The target was the DUF3316 domain-containing protein from Moritella.

Target sequence: MKTLILVTALTLSFQSLASPVREISSNTEIYIGITESRAEAYEQGVNTLQQLKLLTGNQAYKKLNLVNVSTVRNSVRVNDGRVYVDEFADADGSLKYQAKVKLSYSYKESGSNR

Starting nanobody (VHH), numbered sequentially along the chain: QVQLVESGGGMVQPGGSLRLSCAASGFKFSYYLMSWVRRAPGKGPEWVSYILSDGDSTIYADSVKGRFTISRDNAKNTLYLQMNSLKPEDTALYYCARLSPKGLSRFGYWGQGTQVTVSS

The two are predicted to dock like this:
Amino acid sequence: MKTLILVTALTLSFQSLASPVREISSNTEIYIGITESRAEAYEQGVNTLQQLKLLTGNQAYKKLNLVNVSTVRNSVRVNDGRVYVDEFADADGSLKYQAKVKLSYSYKESGSNR
Amino acid sequence: QVQLVESGGGMVQPGGSLRLSCAASGFKFSYYLMSWVRRAPGKGPEWVSYILSDGDSTIYADSVKGRFTISRDNAKNTLYLQMNSLKPEDTALYYCARLSPKGLSRFGYWGQGTQVTVSS
């Protein structure tokens, strides 16, 4: 008759309480160079927006010029945005166009043990 | 009318270095992110690296990180790839690519490629 030995592993699970993560959403505008045509301004702006959406972490932090030291830099990410084109005239009457990208981004605030 | 012409490939021993170039024409090069993509024998395309239009933001595949450096000269409409510490698994046809602004890499423009062979 074989004795069944029940091996009870006493596992001490230490679940740390998750600190509240403060996630901040904000918006910014990025201005592009001036062009001679509205179509070129939109082309440049759309390509700029698409490139910005590829950036995360410290690359996004650097590109968005975020200088606040309370930001967890590797947590920065670009969410969404839109391209706008402003039309204006110079003094000689020639029309010029400037693309700008309005985008939202998010990041985590440092100091999660508050 | 978009043209991408790669050059600088060749045969090199393991641990060696090569510098690839890509001459771009037919579009506003400075507006676009650019990429290097490679195709090894018997394999599908693998992205290697890309660089944003300003030349400052670069991203690499894990397999080449620390060994390869992508760069661009917007005044010369030229994309570069400096490849150091080459390994036999880097053997591939290397393409310069302009990816589609609508997001899928397979819908971009590619050159004819330049062959890189790493063999002892």

All structures were modeled, and every effect on binding is a prediction drawn from them, not a measurement.

## Design 1: Tyr31

Nanobody tyrosine 31 was mutated to phenylalanine. This CDR1 tyrosine had lain against the target's helical Glu40, Glu43 and Gln44, hydrogen bonding to Glu40 and, through its backbone, to Gln51. Predicted binding improved, and the design became the parent. Phe31 kept everything but the bond to Glu40, suggesting that the ring mattered and the hydroxyl did not repay the cost of shedding water.

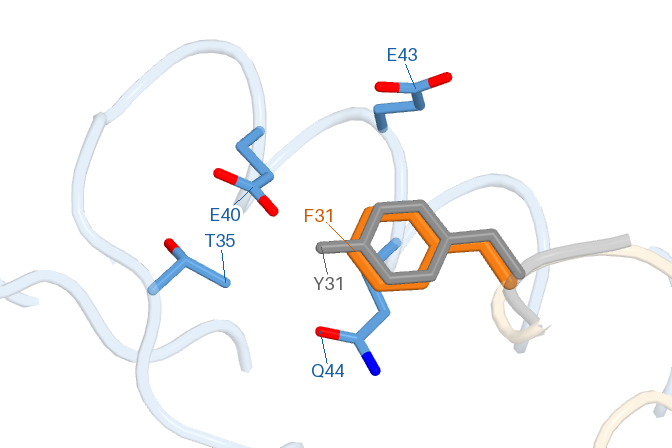
Tyrosine 31 (gray) to phenylalanine (orange), with target Thr35, Glu40, Glu43 and Gln44 in blue. In every panel, a dashed line is a polar contact in that particular model; the text follows the consensus of the predictions, so the two can differ.

## Design 2: Lys28 and Thr58

Lysine 28, which formed a salt bridge from CDR1 to target Glu40, was mutated to valine, and threonine 58, whose CDR2 backbone bonded to target Gln59, to leucine. The pair was computed to be strongly unfavorable. No reliable binding arrangement emerged; the lost charge pairing may have contributed, but neither mutation was tested alone.

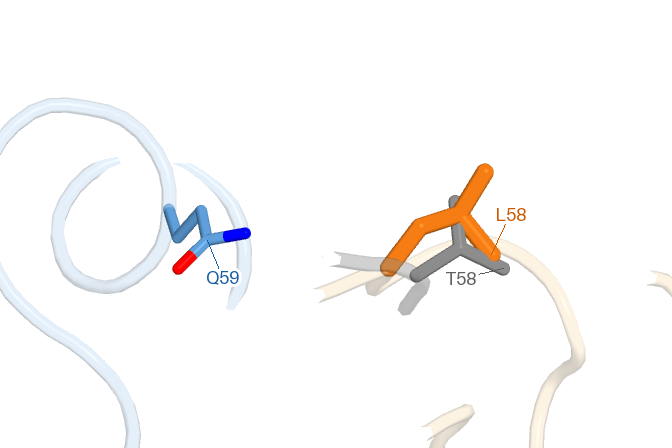
Threonine 58 to leucine, with target Gln59.

## Design 3: Asp54

In CDR2, aspartate 54, the salt-bridge partner of target Lys63, was changed to tyrosine. Predicted binding was reduced. The nanobody shifted, and Tyr54 hydrogen bonded to target Gln44, apparently a poor exchange for the ionic contact.

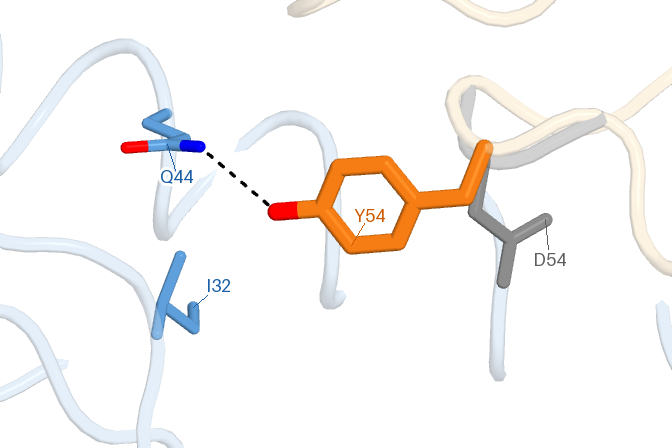
Aspartate 54 to tyrosine, with the parent superimposed on the new pose near target Ile32 and Gln44.

## Design 4: Phe31

Mutating phenylalanine 31 to asparagine replaced the ring that rested on target Glu40, Glu43 and Gln44. This was expected to hurt binding severely, and the nanobody could not be placed with confidence. A small polar amide probably could not cover the surface that either aromatic residue had occupied.

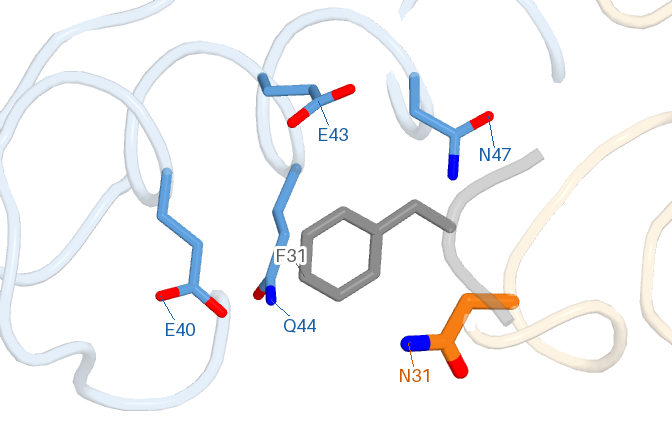
Phenylalanine 31 to asparagine, beside target Glu40, Glu43, Gln44 and Asn47.

## Design 5: Asp54

Aspartate 54, still paired with target Lys63, was mutated to tryptophan. The change was computed to be favorable and was carried forward alongside Phe31. Trp54 lay against target Gln51, Leu52, Leu55 and Lys63, while nanobody Pro101 gained packing with target Gln50. The broad indole plausibly buried enough of the leucines and the lysine's hydrocarbon stem to outweigh the salt bridge, as tyrosine had not.

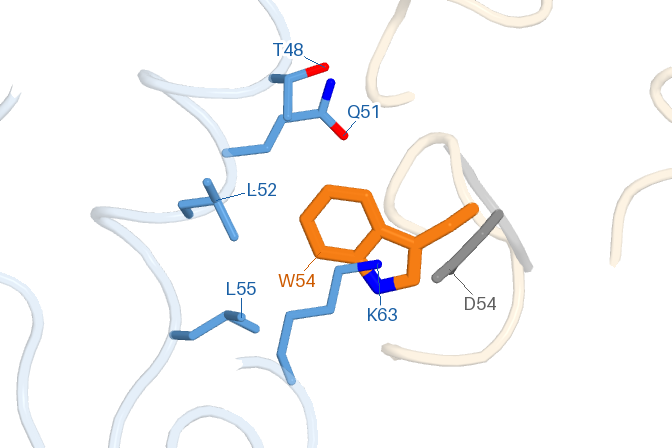
Aspartate 54 to tryptophan, among target Gln51, Leu52, Leu55 and Lys63.

## Design 6: Leu33

Leucine 33, a CDR1 residue nestled against target Gln51, was mutated to histidine. Predicted binding was greatly reduced, and the model gave no dependable complex. A rigid, polar ring may have fitted poorly beside Gln51, which several nanobody residues approached together.

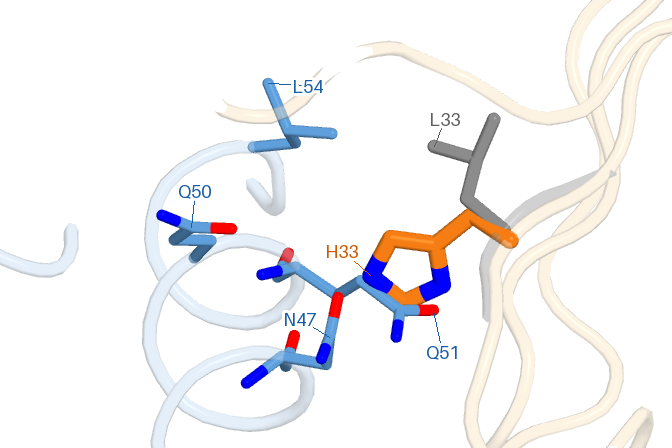
Leucine 33 to histidine, overlaid on the parent's pose near target Asn47, Gln50, Gln51 and Leu54.

## Design 7: Tyr32 and Trp54

This design combined tyrosine 32 to asparagine with tryptophan 54 to isoleucine. In CDR1, Tyr32 had hydrogen bonded to target Glu43 and leaned on Asn47, while Trp54 covered the patch around target Leu52 and Leu55. Together the mutations were expected to hurt badly. The binding geometry was uncertain, and either smaller side chain could have left a gap.

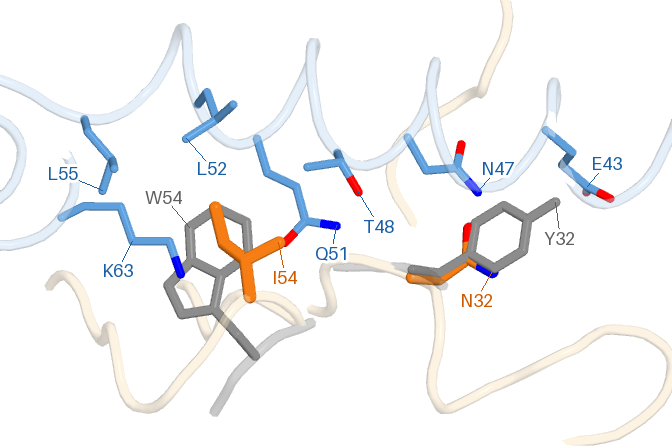
Tyrosine 32 to asparagine and tryptophan 54 to isoleucine, with target Glu43, Asn47, Leu52 and Leu55.

## Design 8: Tyr32 and Ser53

Tyrosine 32, which contacted target Glu43 and Asn47, was mutated to glutamine, and serine 53 in CDR2 to histidine. The serine had hydrogen bonded to target Gln51 through both backbone and side chain. The combination was computed to be highly unfavorable and yielded no trustworthy pose. Lost aromatic packing and crowding near Gln51 were both possible causes.

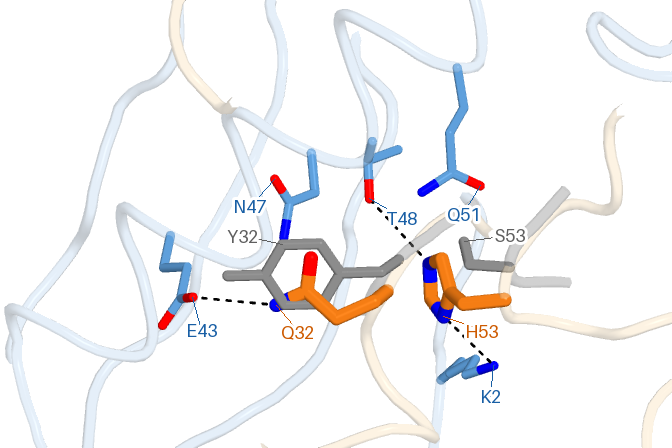
Tyrosine 32 to glutamine and serine 53 to histidine, near target Glu43, Asn47, Thr48 and Gln51.

## Design 9: Phe31 and Trp54

Phenylalanine 31 was changed to proline and tryptophan 54 to leucine. Their rings had covered the target surfaces around Gln44 and Leu55, respectively. Predicted binding was sharply reduced, with no credible placement of the nanobody. Both mutations removed packing surface, and proline may also have distorted CDR1, but their effects could not be separated.

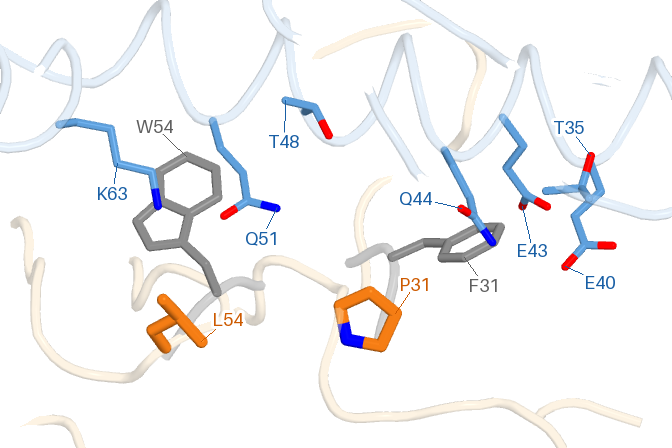
Phenylalanine 31 to proline and tryptophan 54 to leucine, with target Glu40, Gln44, Gln51 and Lys63.

## Design 10: Trp54

Tryptophan 54, in contact with target Gln51, Leu52, Leu55 and Lys63, was mutated to histidine. This was expected to hurt considerably. The nanobody moved and its Asp56 paired with target Lys63, but His54 found no stable partner. Imidazole was probably too small and polar to stand in for indole.

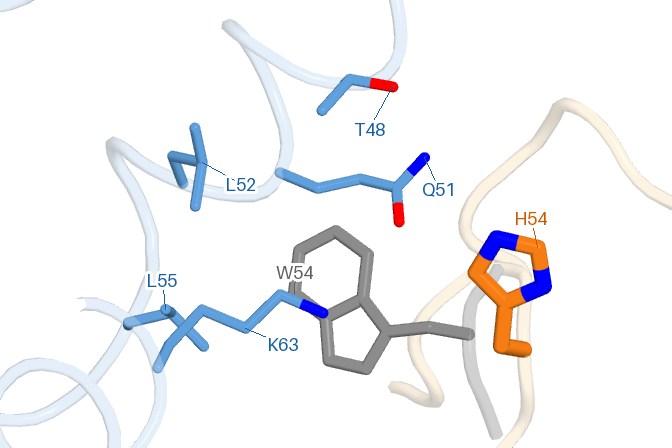
Tryptophan 54 to histidine, beside target Gln51, Leu52, Leu55 and Lys63.

## Design 11: Leu52 and Ser57

Two CDR2 mutations were made: leucine 52 to phenylalanine and serine 57 to threonine. The leucine had rested on target Gln51 and Leu55, whereas the serine only grazed Leu55 and Gln59. The pair was expected to help, and both joined the parent. Phe52 kept the leucine's contacts and added target Leu54, while Thr57 settled against target Gln59. Either the larger ring or the added methyl group, or both, may have tightened the fit.

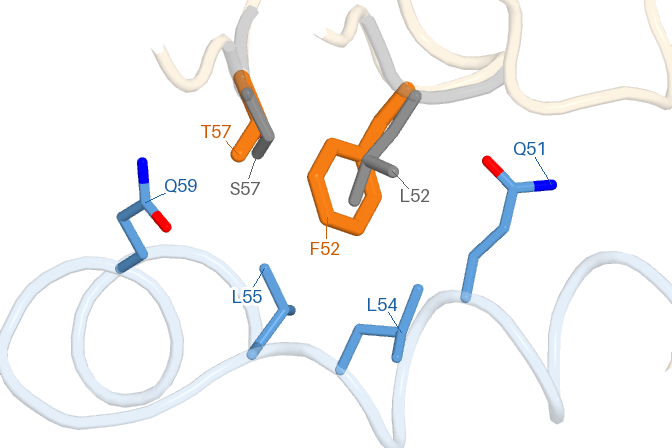
Leucine 52 to phenylalanine and serine 57 to threonine, with target Gln51, Leu54, Leu55 and Gln59.

## Design 12: Trp54 and Pro101

Tryptophan 54, on the target's leucine patch, was returned to aspartate, and proline 101 in CDR3, which brushed target Asn47 and Gln50, was mutated to serine. Predicted binding was reduced. In a shifted pose, Asp54 regained target Lys63 and the Ser101 backbone bonded to target Gln50, but Thr57 lost its packing against target Gln59. The result fitted the earlier preference for tryptophan, although the serine's share was unknown.

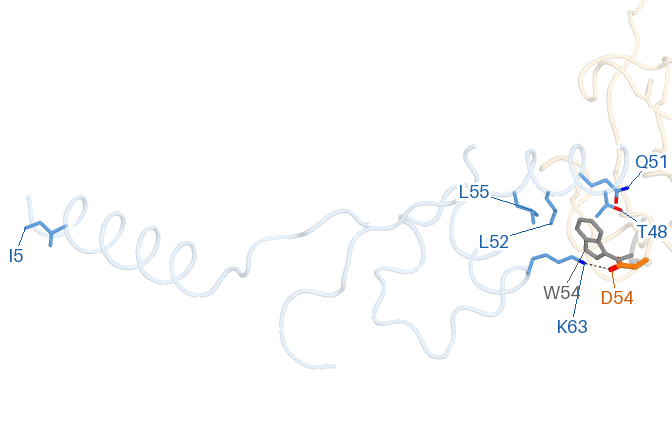
Tryptophan 54 to aspartate, near target Gln51, Leu52, Leu55 and Lys63.

## Design 13: Leu104

Leucine 104, a CDR3 residue without lasting target contact, was mutated to glycine. Predicted binding was essentially unchanged, so the parent was retained. Although the pose shifted, Gly104 also stayed unengaged, suggesting that this side chain contributed little.

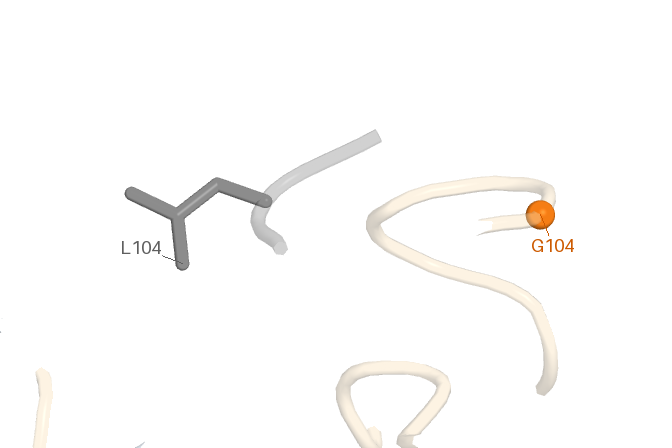
Leucine 104 to glycine, with the parent superimposed on the new pose and no target residue close enough to draw.

## Design 14: Tyr32

Tyrosine 32, the partner of target Glu43 and Asn47, was changed to threonine. The mutation was computed to be unfavorable. Thr32 merely skimmed target Gln51; as the nanobody moved, Phe31 reached target Asn47 and Lys28 lost its packing against target Glu40. Threonine's hydroxyl presumably sat too near the backbone to reach Glu43.

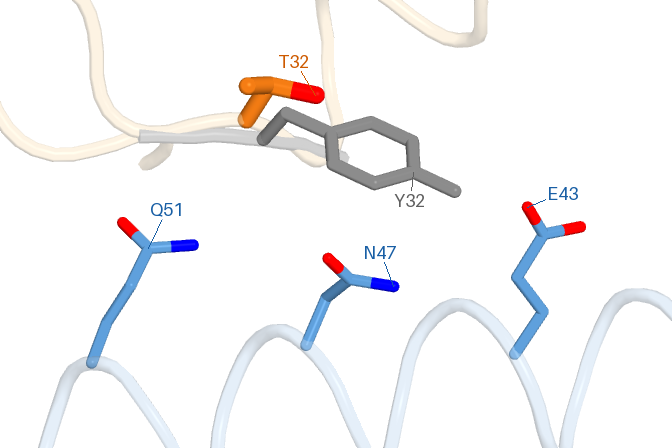
Tyrosine 32 to threonine, with target Glu43, Asn47 and Gln51.

## Design 15: Ser105

Serine 105 in CDR3, which had no persistent target partner, was mutated to arginine. The change was computed to be roughly neutral and was not kept. Arg105 likewise made no stable contact, probably lying too far away for its charge to matter.

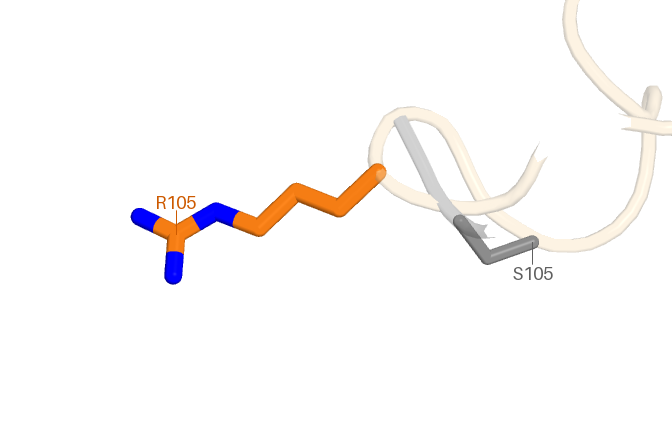
Serine 105 to arginine, with no target residue within drawing distance.

## Design 16: Pro101 and Leu104

Proline 101, lightly touching target Asn47 and Gln50, was mutated to leucine, and the unengaged leucine 104 to glycine. Predicted binding stayed about the same, and the parent stood. Leu101 met target Gln50, Gln51 and Leu54, while Gly104 remained free. The contacts did not explain why the extra packing brought no gain.

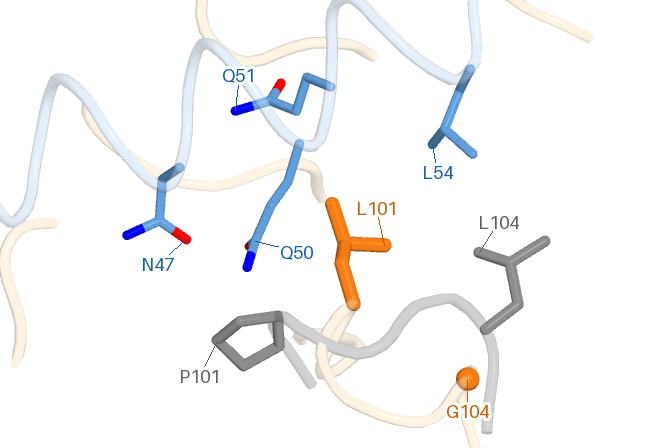
Proline 101 to leucine and leucine 104 to glycine, with target Asn47, Gln50, Gln51 and Leu54.

## Design 17: Ser53

Serine 53, whose hydroxyl and backbone both bonded to target Gln51, was mutated to leucine. Predicted binding was greatly reduced. Leu53 kept only the backbone bond. In the displaced pose, Phe31 lost its bond to Gln51, Trp54 its packing there, and Phe52 its contact with target Leu54. Nanobody Tyr50 and Asp56 picked up target Leu54 and Lys63, respectively. The bulkier side chain likely disrupted the close fit around Gln51.

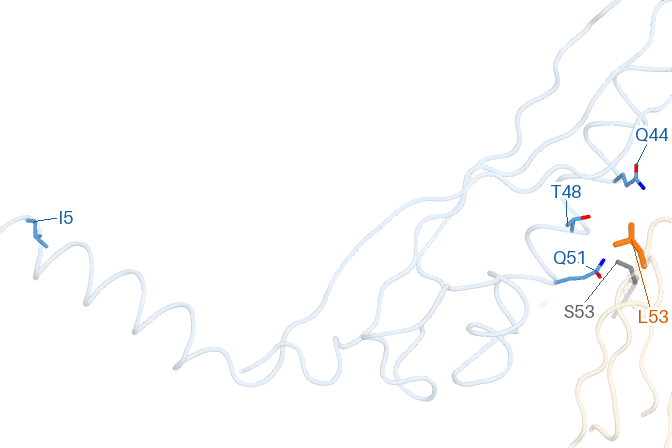
Serine 53 to leucine, near target Gln44, Thr48 and Gln51.

## Design 18: Leu33 and Pro101

Leucine 33, lying against target Gln51, was mutated to threonine, and proline 101, at the edge of target Asn47 and Gln50, to tyrosine. The pair was computed to be strongly unfavorable. Thr33 stayed against Gln51 and added a hydrogen bond, and Tyr101 met target Val46 and Gln50. However, the nanobody shifted, breaking the Phe31 backbone bond to Gln51 and lifting Trp54 from target Leu52 and Leu55. These losses probably outweighed the gains, whichever mutation caused them.

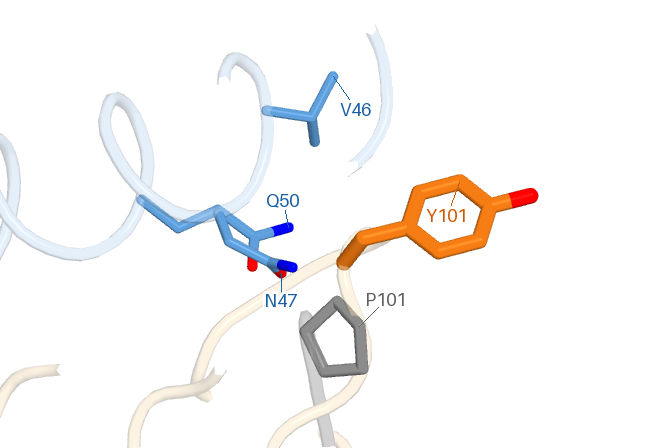
Proline 101 to tyrosine, beside target Val46, Asn47 and Gln50.

## Preferences of the target

Design 11 was the best overall, differing from the start by Phe31, Phe52, Trp54 and Thr57. Its predicted binding was greatly improved over the start, although its interface was modeled with only moderate confidence.

Its sequence was: QVQLVESGGGMVQPGGSLRLSCAASGFKFSFYLMSWVRRAPGKGPEWVSYIFSWGDTTIYADSVKGRFTISRDNAKNTLYLQMNSLKPEDTALYYCARLSPKGLSRFGYWGQGTQVTVSS

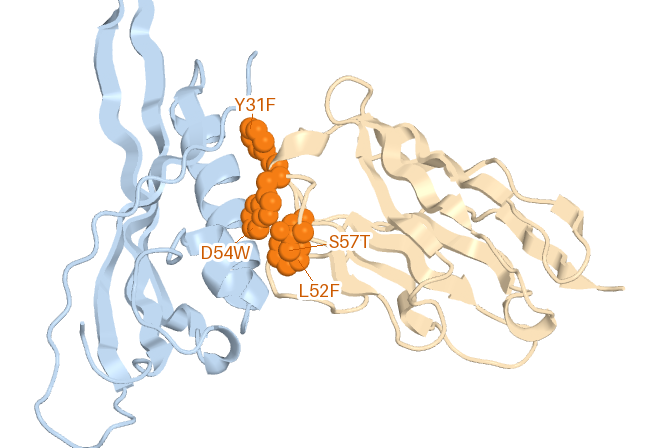
The whole complex, with the target pale blue, the nanobody pale orange and side chains differing from the start as orange spheres.

The predictions favored a nanobody whose CDR1 and CDR2 enclosed target Gln51 on a helical surface. In CDR1, this meant phenylalanine at 31, a tyrosine at 32 reaching target Glu43, and a nonpolar leucine at 33, with Lys28 opposite target Glu40. In CDR2, it meant a small hydrogen-bonding serine at 53 and tryptophan at 54 over the target's leucines, supported by Phe52 and Thr57 as a pair and by the Thr58 backbone. CDR3 positions 104 and 105 appeared tolerant. The predictions argued against small polar residues at 31 or 32, histidine at 33, bulk at 53, smaller rings at 54, and new contacts gained at the expense of the arrangement around Gln51.